Designing a minibinder against DNA polymerase I

The target is DNA polymerase I from Gammaproteobacteria, possibly a single domain of it.

Target sequence: MTNTILGPEEVVNKYGVPPELIIDFLALMGDSSDYIPGVPGVGEKTAQALLQGLGGLDTLYAEPEKIAGLSFRGAKTMAAKLEQNKEVAYLSYQLATIKTDVELELTCEQLEVQQPAAEELLGAVQKV

Starting binder sequence: SRVRVIIIRGDRVRVIDVTERMAEILVNYMLGYEDRGYIVVRLSENFWRFVRDYEVVYLRVIPQ

Structure prediction before any mutation:
């Protein structure tokens, strides 16, 4: 049984981040099964804390001084680690973007099985 | 300094355009998979094959 399709609620439940941050999450944590490096030393819990605290990869790099105040092990040195690994973080972001777009596309296609347009309804309607 | 990286795994193909530095990082990362039991064969200068069990992955870097 293959469960490769994830809806928005399933992403939040599995990764502990909003769907709009899943690419940022994978860029930080990495994904060895899809050859996404991530930032060395940043695992699932640290990536969650960074994103819950500052809300995105771009914000982490724009406001690095706020990272030291977050509540996780290594917060005091994380800004330096992120800057030292900026290239691999954004490489990982590009790799993760392709993966997530496929998952989101499949979800949207499932949802587009919706009520037909008004002209179809009108055409089907009346026998009076 | 932009290069195209192609990763092929089964029928999945990923193509990204990145800097030479980023491509080097990715190549070095994937070469480390030999420590995870992959047989790594360099097919040509910028082209590798990674094999473990029934999984085959190709990595290619194309200068732009």
């Amino acid at each position: 049984m293959t469960n490769t399709i994830l809806g928005p609620e399933e992403v939040v439940n599995k990764y502990g981040v909003p769907p709009e941050l899943i690419i940022d999450f994978l860029a930080l944590m990495g994904d060895s099964s899809d050859y996404i490096p991530g930032v060395p030393g940043v695992g699932e819990k640290t990536a969650q804390a960074l994103l819950q605290g500052l809300g995105g990869l771009d914000t982490l790099y724009a406001e690095p001084e706020k990272i030291a105040g977050l509540s996780f092990r290594g917060a005091k040195t994380m800004a330096a680690k992120l800057e030292q690994n900026k290239e691999v973080a954004y490489l990982s972001y590009q790799l993760a973007t392709i993966k997530t777009d496929v998952e989101l596309e499949l979800t949207c296609e499932q949802l587009e099985v919706q009520q037909p347009a008004a002209e179809e309804l009108l055409g089907a309607v009346q026998k009076v | 300094s932009r290069v195209r990286v192609i990763i092929i795994r089964g029928d999945r193909v990923r193509v990204i355009d990145v800097t030479e530095r980023m491509a080097e990082i990715l190549v070095n990362y994937m070469l480390g998979y030999e420590d995870r039991g992959y047989i790594v064969v360099r097919l040509s200068e910028n082209f590798w094959r990674f094999v473990r069990d029934y999984e085959v992955v190709y990595l290619r870097v194309i200068p732009q």

None of these binders has been made or tested, so all structures and effects on binding are predictions.

Round 1. What does Arg14→Ala do? On the binder's second strand, Arg14 hydrogen-bonds to the backbone of target Asp34 and lies against both Asp34 and Ile98.

Result: Predicted affinity decreases sharply, and the edit is dropped. Ala14 touches only Ile98, and the binder shifts. A methyl group cannot reach as far or donate a hydrogen bond, which probably costs the binder an anchor.

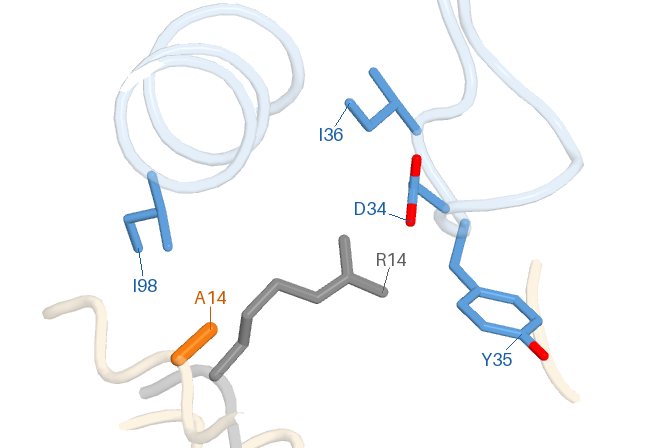
Arg14→Ala near Asp34 and Ile98, with the old side chain gray, the new one orange and target residues blue. The close-ups each come from a single predicted structure, whose polar contacts are dashed; a bond that most other predictions lack is treated as absent in the text.

Round 2. Can Arg14→His supply the same contacts with target Asp34 and Ile98?

Result: The variant is a far poorer predicted binder, with no reliable placement on the target, so arginine stays. Histidine can donate a hydrogen bond, but it is shorter and mostly uncharged, and may not reach Asp34.

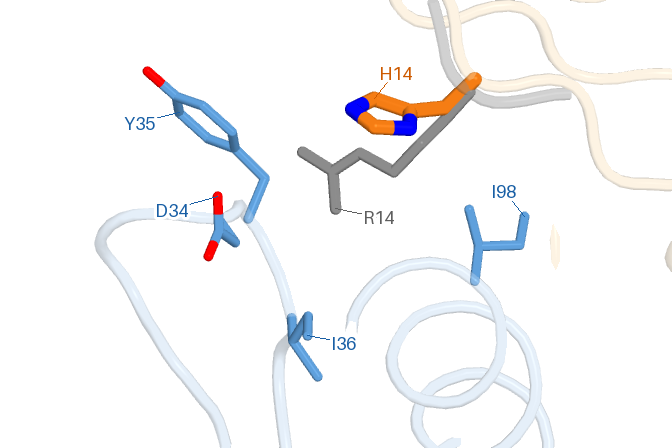
Arg14→His beside target Asp34, Tyr35 and Ile98.

Round 3. What follows from Met22→Val? Met22, in the binder's helix, rests against target Leu91.

Result: This edit is expected to reduce affinity greatly and is discarded. No convincing complex emerges. Valine is hydrophobic too, but its short, branched side chain may fall short of Leu91, and it suits a helix less well.

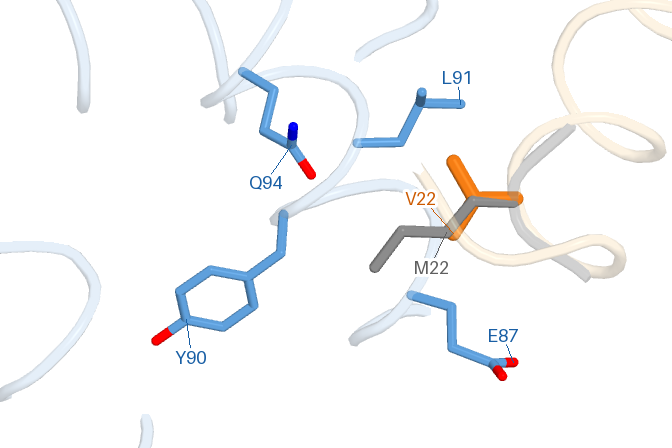
Met22→Val near target Glu87 and Leu91.

Round 4. How do Asp17→Thr, Leu26→Ile and Val57→Met fare together? The backbone of strand residue Asp17 hydrogen-bonds to target Gln94. Leu26 in the helix meets target Pro37, and Val57 in the last strand meets target Tyr35.

Result: By the model, the variant is much less likely to bind, and it is set aside. Its position on the target is uncertain. Reshaping two hydrophobic contacts may spoil the fit, but no single edit can be blamed.

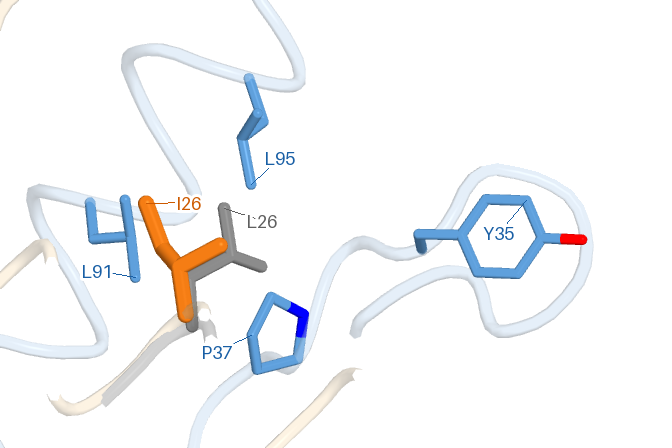
Leu26→Ile among target Tyr35, Pro37, Leu91 and Leu95.

Round 5. What about Arg9→Gly, Arg12→Met and Arg21→Met? On the first strand, Arg9 hydrogen-bonds to the backbone of target Ser33, forms a salt bridge with Asp34 and leans on Tyr35. Binder Arg12 only grazes Asp34, while Arg21 in the helix lies against target Glu87 and pairs with its charge.

Result: The set is predicted to diminish binding and is not kept. The binder moves, Gly9 and Met12 make no lasting contact, and Met21 touches Glu87 without a salt bridge. Losing two charge pairs is a plausible cause.

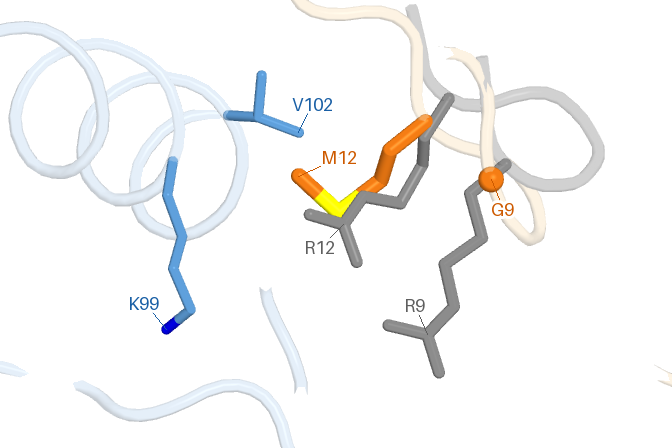
Arg9→Gly and Arg12→Met, with target Lys99 and Val102.

Round 6. What happens with Arg14→Tyr, Val18→Ala and Arg21→Ala? The two arginines engage target Asp34, Ile98 and Glu87, and strand residue Val18 brushes target Leu91 and Gln94.

Result: Predicted affinity decreases steeply, leaving the working design unchanged. The model finds no dependable binding arrangement. Rounds 1 and 2 suggest that losing Arg14 could be enough, though the other edits may contribute.

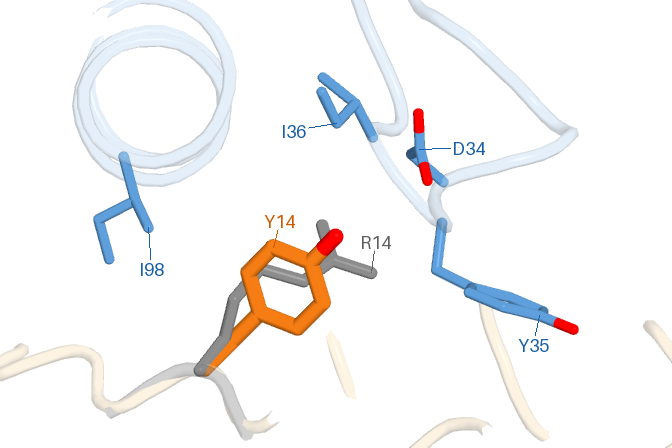
Arg14→Tyr near target Asp34 and Ile98.

Round 7. Does Val51→Ile matter? Val51, on the binder's fourth strand, has no persistent contact with the target.

Result: Predicted binding is essentially unchanged, and valine is retained. Ile51 also stays clear of the target, so its extra carbon presumably has nothing to add.

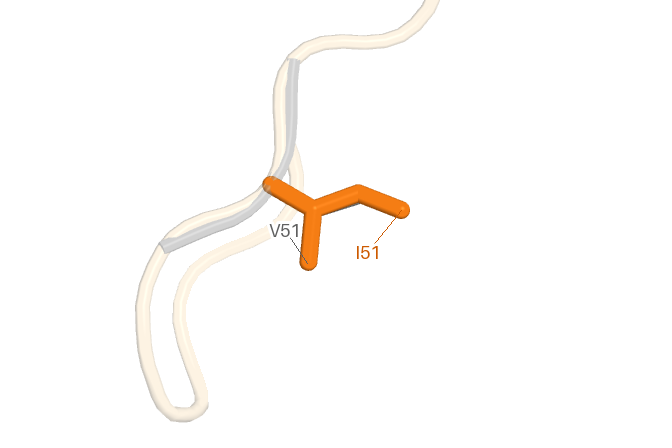
Val51→Ile, with no target residue close enough to show.

Round 8. What does Asp17→Glu change? Binder Asp17 reaches target Gln94 through a backbone hydrogen bond.

Result: The variant is about as likely to bind, by the model, and is not adopted. Glu17 keeps the bond, as one might expect of a contact made by the main chain. The binder shifts, and its Arg14 stops packing against target Asp34, at no evident cost.

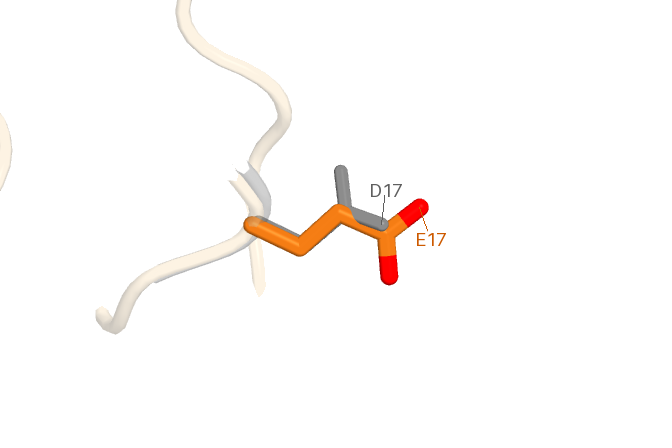
Asp17→Glu, with no target residue near enough to draw.

Round 9. How does the binder respond to Tyr33→Leu, Glu55→Asp and Val57→Leu? All three residues meet target Tyr35: Tyr33 from the helix and Val57 from the last strand by packing, and Glu55 by a hydrogen bond. Tyr33 also bonds to the backbone of target Ser32.

Result: The combination makes a much poorer predicted binder and is dropped. It has no trustworthy docked position. Altering three neighbors of Tyr35 at once may distort the pocket around it, although their separate effects are unknown.

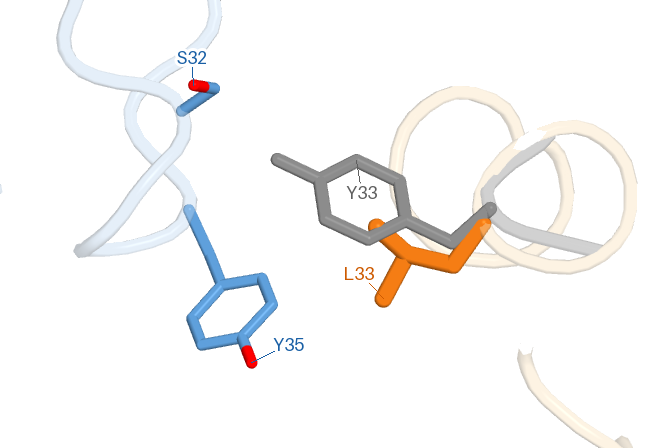
Tyr33→Leu beside target Ser32 and Tyr35.

Round 10. What is the effect of Arg36→His? This binder helix residue makes only a glancing contact with target Ser32.

Result: The edit is expected to reduce affinity, so Arg36 remains. His36 has no stable contact. The binder repositions, bringing its Ile6, Phe47 and Tyr58 against target Val125, Leu122 and Ala118, respectively. These contacts do not explain the decline.

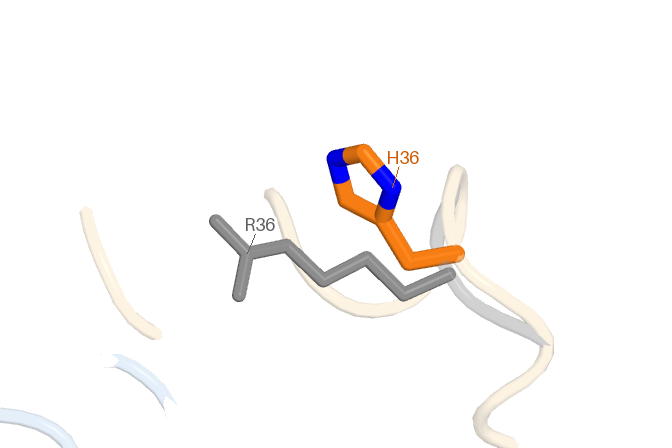
Arg36→His, with no target residue within drawing range.

Round 11. What comes of Arg9→Asn, Tyr38→Arg and Glu55→His? Arg9 contacts target Ser33, Asp34 and Tyr35, while the binder's loop residue Tyr38 and strand residue Glu55 each hydrogen-bond to Tyr35.

Result: These edits are predicted to diminish binding severely, and none is carried forward. In a shifted pose, Asn9 keeps only the bond to Ser33, Arg38 loses steady contact and His55 scarcely reaches Tyr35. The lost salt bridge and the looser hold on Tyr35 probably both matter.

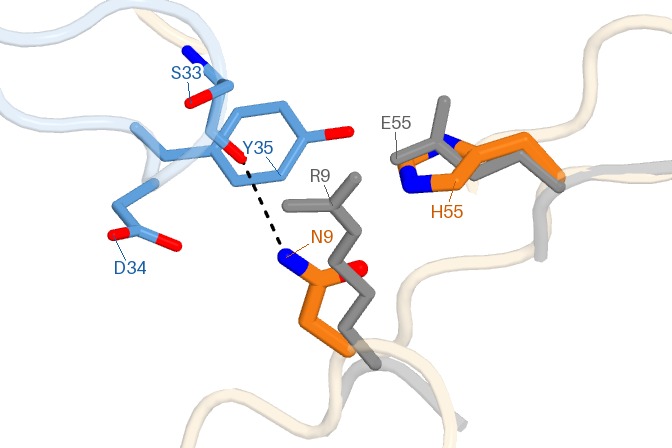
Arg9→Asn and Glu55→His near target Ser33, Asp34 and Tyr35.

Round 12. How does Tyr33→Trp fare? Binder Tyr33 sits against target Tyr35 and hydrogen-bonds to the backbone of Ser32.

Result: The model rates the variant far less likely to bind and cannot place it with confidence. Tyrosine stays. Tryptophan's double ring may be too bulky for the space beside Tyr35.

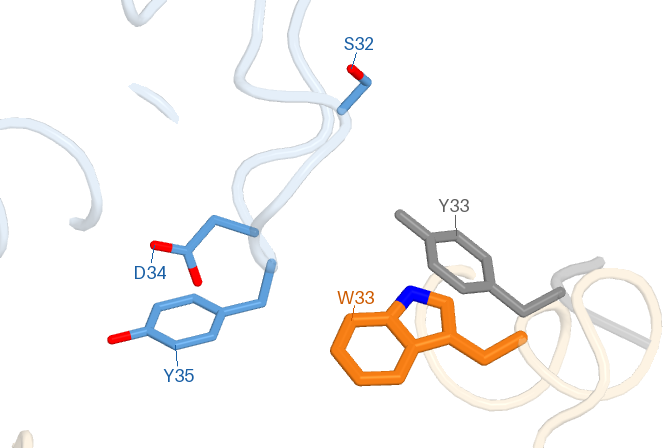
Tyr33→Trp next to target Ser32, Asp34 and Tyr35.

Round 13. What does Asp11→Arg do? Asp11 lies in a binder loop and makes no regular contact with the target.

Result: Predicted affinity increases, and this variant becomes the working design. The pose shifts, yet Arg11 makes no regular contact either, so direct contacts do not explain the gain. Swapping a negative charge for a positive one may suit the acidic target surface nearby.

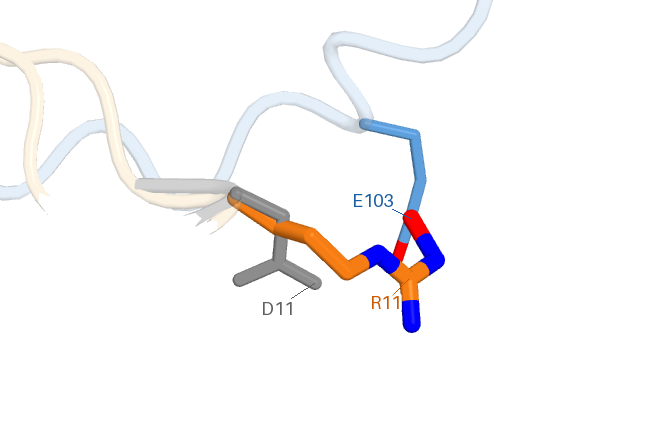
Asp11→Arg with target Glu103.

Round 14. What follows from Val15→Thr, Leu26→His and Glu55→Asp? Strand residue Val15 just skims target Ile98. In the working design, Leu26 now rests on target Leu91 and Leu95, and Glu55 still hydrogen-bonds to target Tyr35.

Result: The trio is expected to reduce affinity drastically and is discarded. No credible complex is found. Polar histidine may be ill suited to the two leucines, and the shorter Asp55 may miss Tyr35, but neither is tested alone.

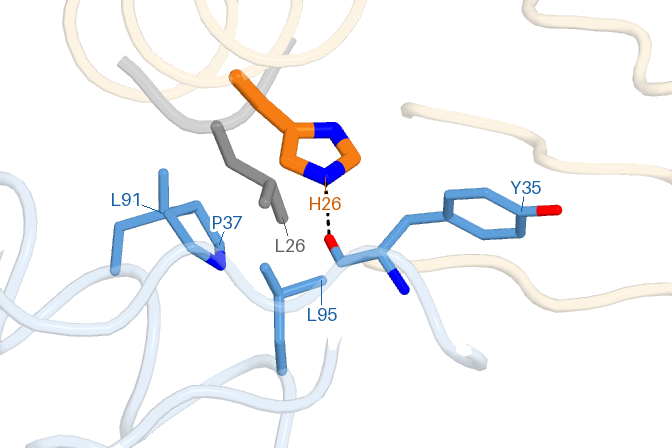
Leu26→His among target Tyr35, Pro37, Leu91 and Leu95.

Round 15. What about Arg9→Ser, Tyr33→Asn and Arg49→Val? Arg9 bonds to the backbone of target Ser33 and pairs with Asp34. Binder Tyr33 contacts target Ser32 and Tyr35, and Arg49, on the fourth strand, has no consistent target partner.

Result: This is a far poorer predicted binder than the working design, which stands. Its placement is unresolved. Small polar residues at 9 and 33 would plausibly give up both the salt bridge and the cover over Tyr35.

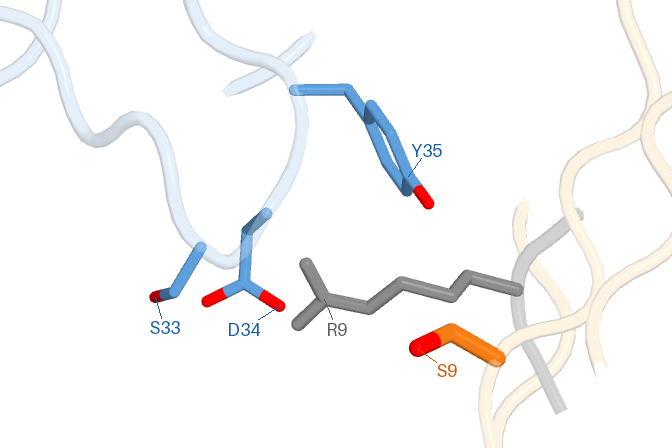
Arg9→Ser near target Ser33, Asp34 and Tyr35.

Round 16. How do Leu26→Tyr, Tyr33→Leu and Asp53→Gly fare together? Leu26 lies on target Leu91 and Leu95, Tyr33 meets target Ser32 and Tyr35, and loop residue Asp53 has no lasting target contact.

Result: The set is predicted to boost binding and joins Arg11 in the working design. Tyr26 keeps both leucine contacts, reaches target Pro37 and hydrogen-bonds to the backbone of Tyr35. Leu33 still lies against Tyr35 but lacks the Ser32 bond, and Gly53 stays away from the target.

As the pose shifts, binder Arg9 and Tyr38 gain packing against target Tyr35, and Met22 against target Glu87. Binder Arg14 loses its packing on target Asp34, as does Tyr29 on target Ile36. Tyr26 may help by joining hydrophobic contact to a hydrogen bond, but the credit belongs to the set. Tyr33→Leu also appeared in round 9, so an edit cannot be judged by one combination.

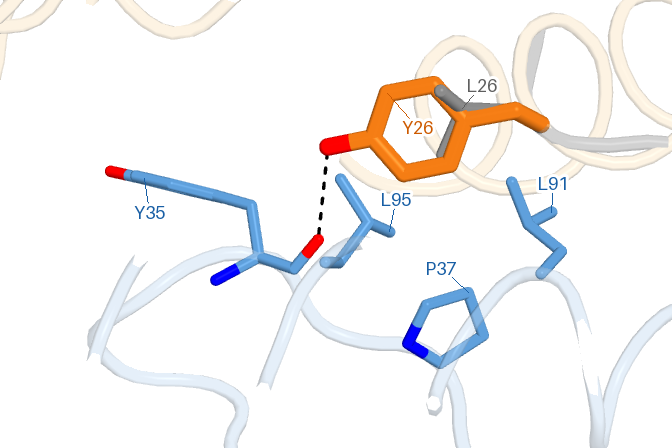
Leu26→Tyr among target Tyr35, Pro37, Leu91 and Leu95.

The best design overall carries Asp11→Arg, Leu26→Tyr, Tyr33→Leu and Asp53→Gly. It is a far better predicted binder than the starting design, and its interface is modelled with confidence.

Final binder sequence: SRVRVIIIRGRRVRVIDVTERMAEIYVNYMLGLEDRGYIVVRLSENFWRFVRGYEVVYLRVIPQ

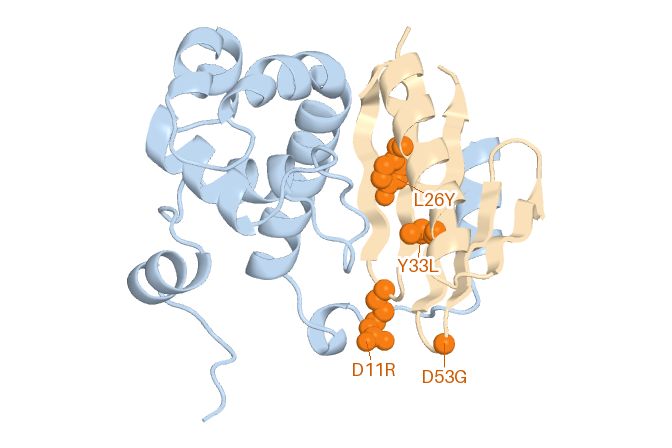
The final complex, with the target pale blue, the binder pale orange and side chains that differ from the start as orange spheres.

The predictions favor a binder that holds the target's loop from Ser33 to Pro37. Long, positive side chains suit this loop: binder Arg9 pairs with Asp34 and bonds to the Ser33 backbone, while Arg14 bonds to the Asp34 backbone. Target Tyr35 is best surrounded by aromatic and hydrophobic groups, here binder Tyr29, Met30, Leu33, Tyr38 and Val57, with hydrogen bonds from Tyr26 and Tyr38.

On the adjacent target helix, the favored design sets Ile16, Met22, Ile25 and Tyr26 against the hydrophobic patch of Val88, Leu91, Leu95 and Ile98, with binder Arg21 against Glu87. Binder Ile6, Ile8, Phe47, Tyr58 and Ile62 cover a further target stretch from Ala118 to Gln126, though no round edits them. Arginine is also preferred to aspartate at binder position 11, even without a steady contact.

The predictions argue against replacing binder Arg14, shortening Met22 to valine, enlarging position 33 to tryptophan or putting histidine at 36. Less certainly, since the evidence comes from combined edits, they discourage removing Arg9 or changing several partners of target Tyr35 at once.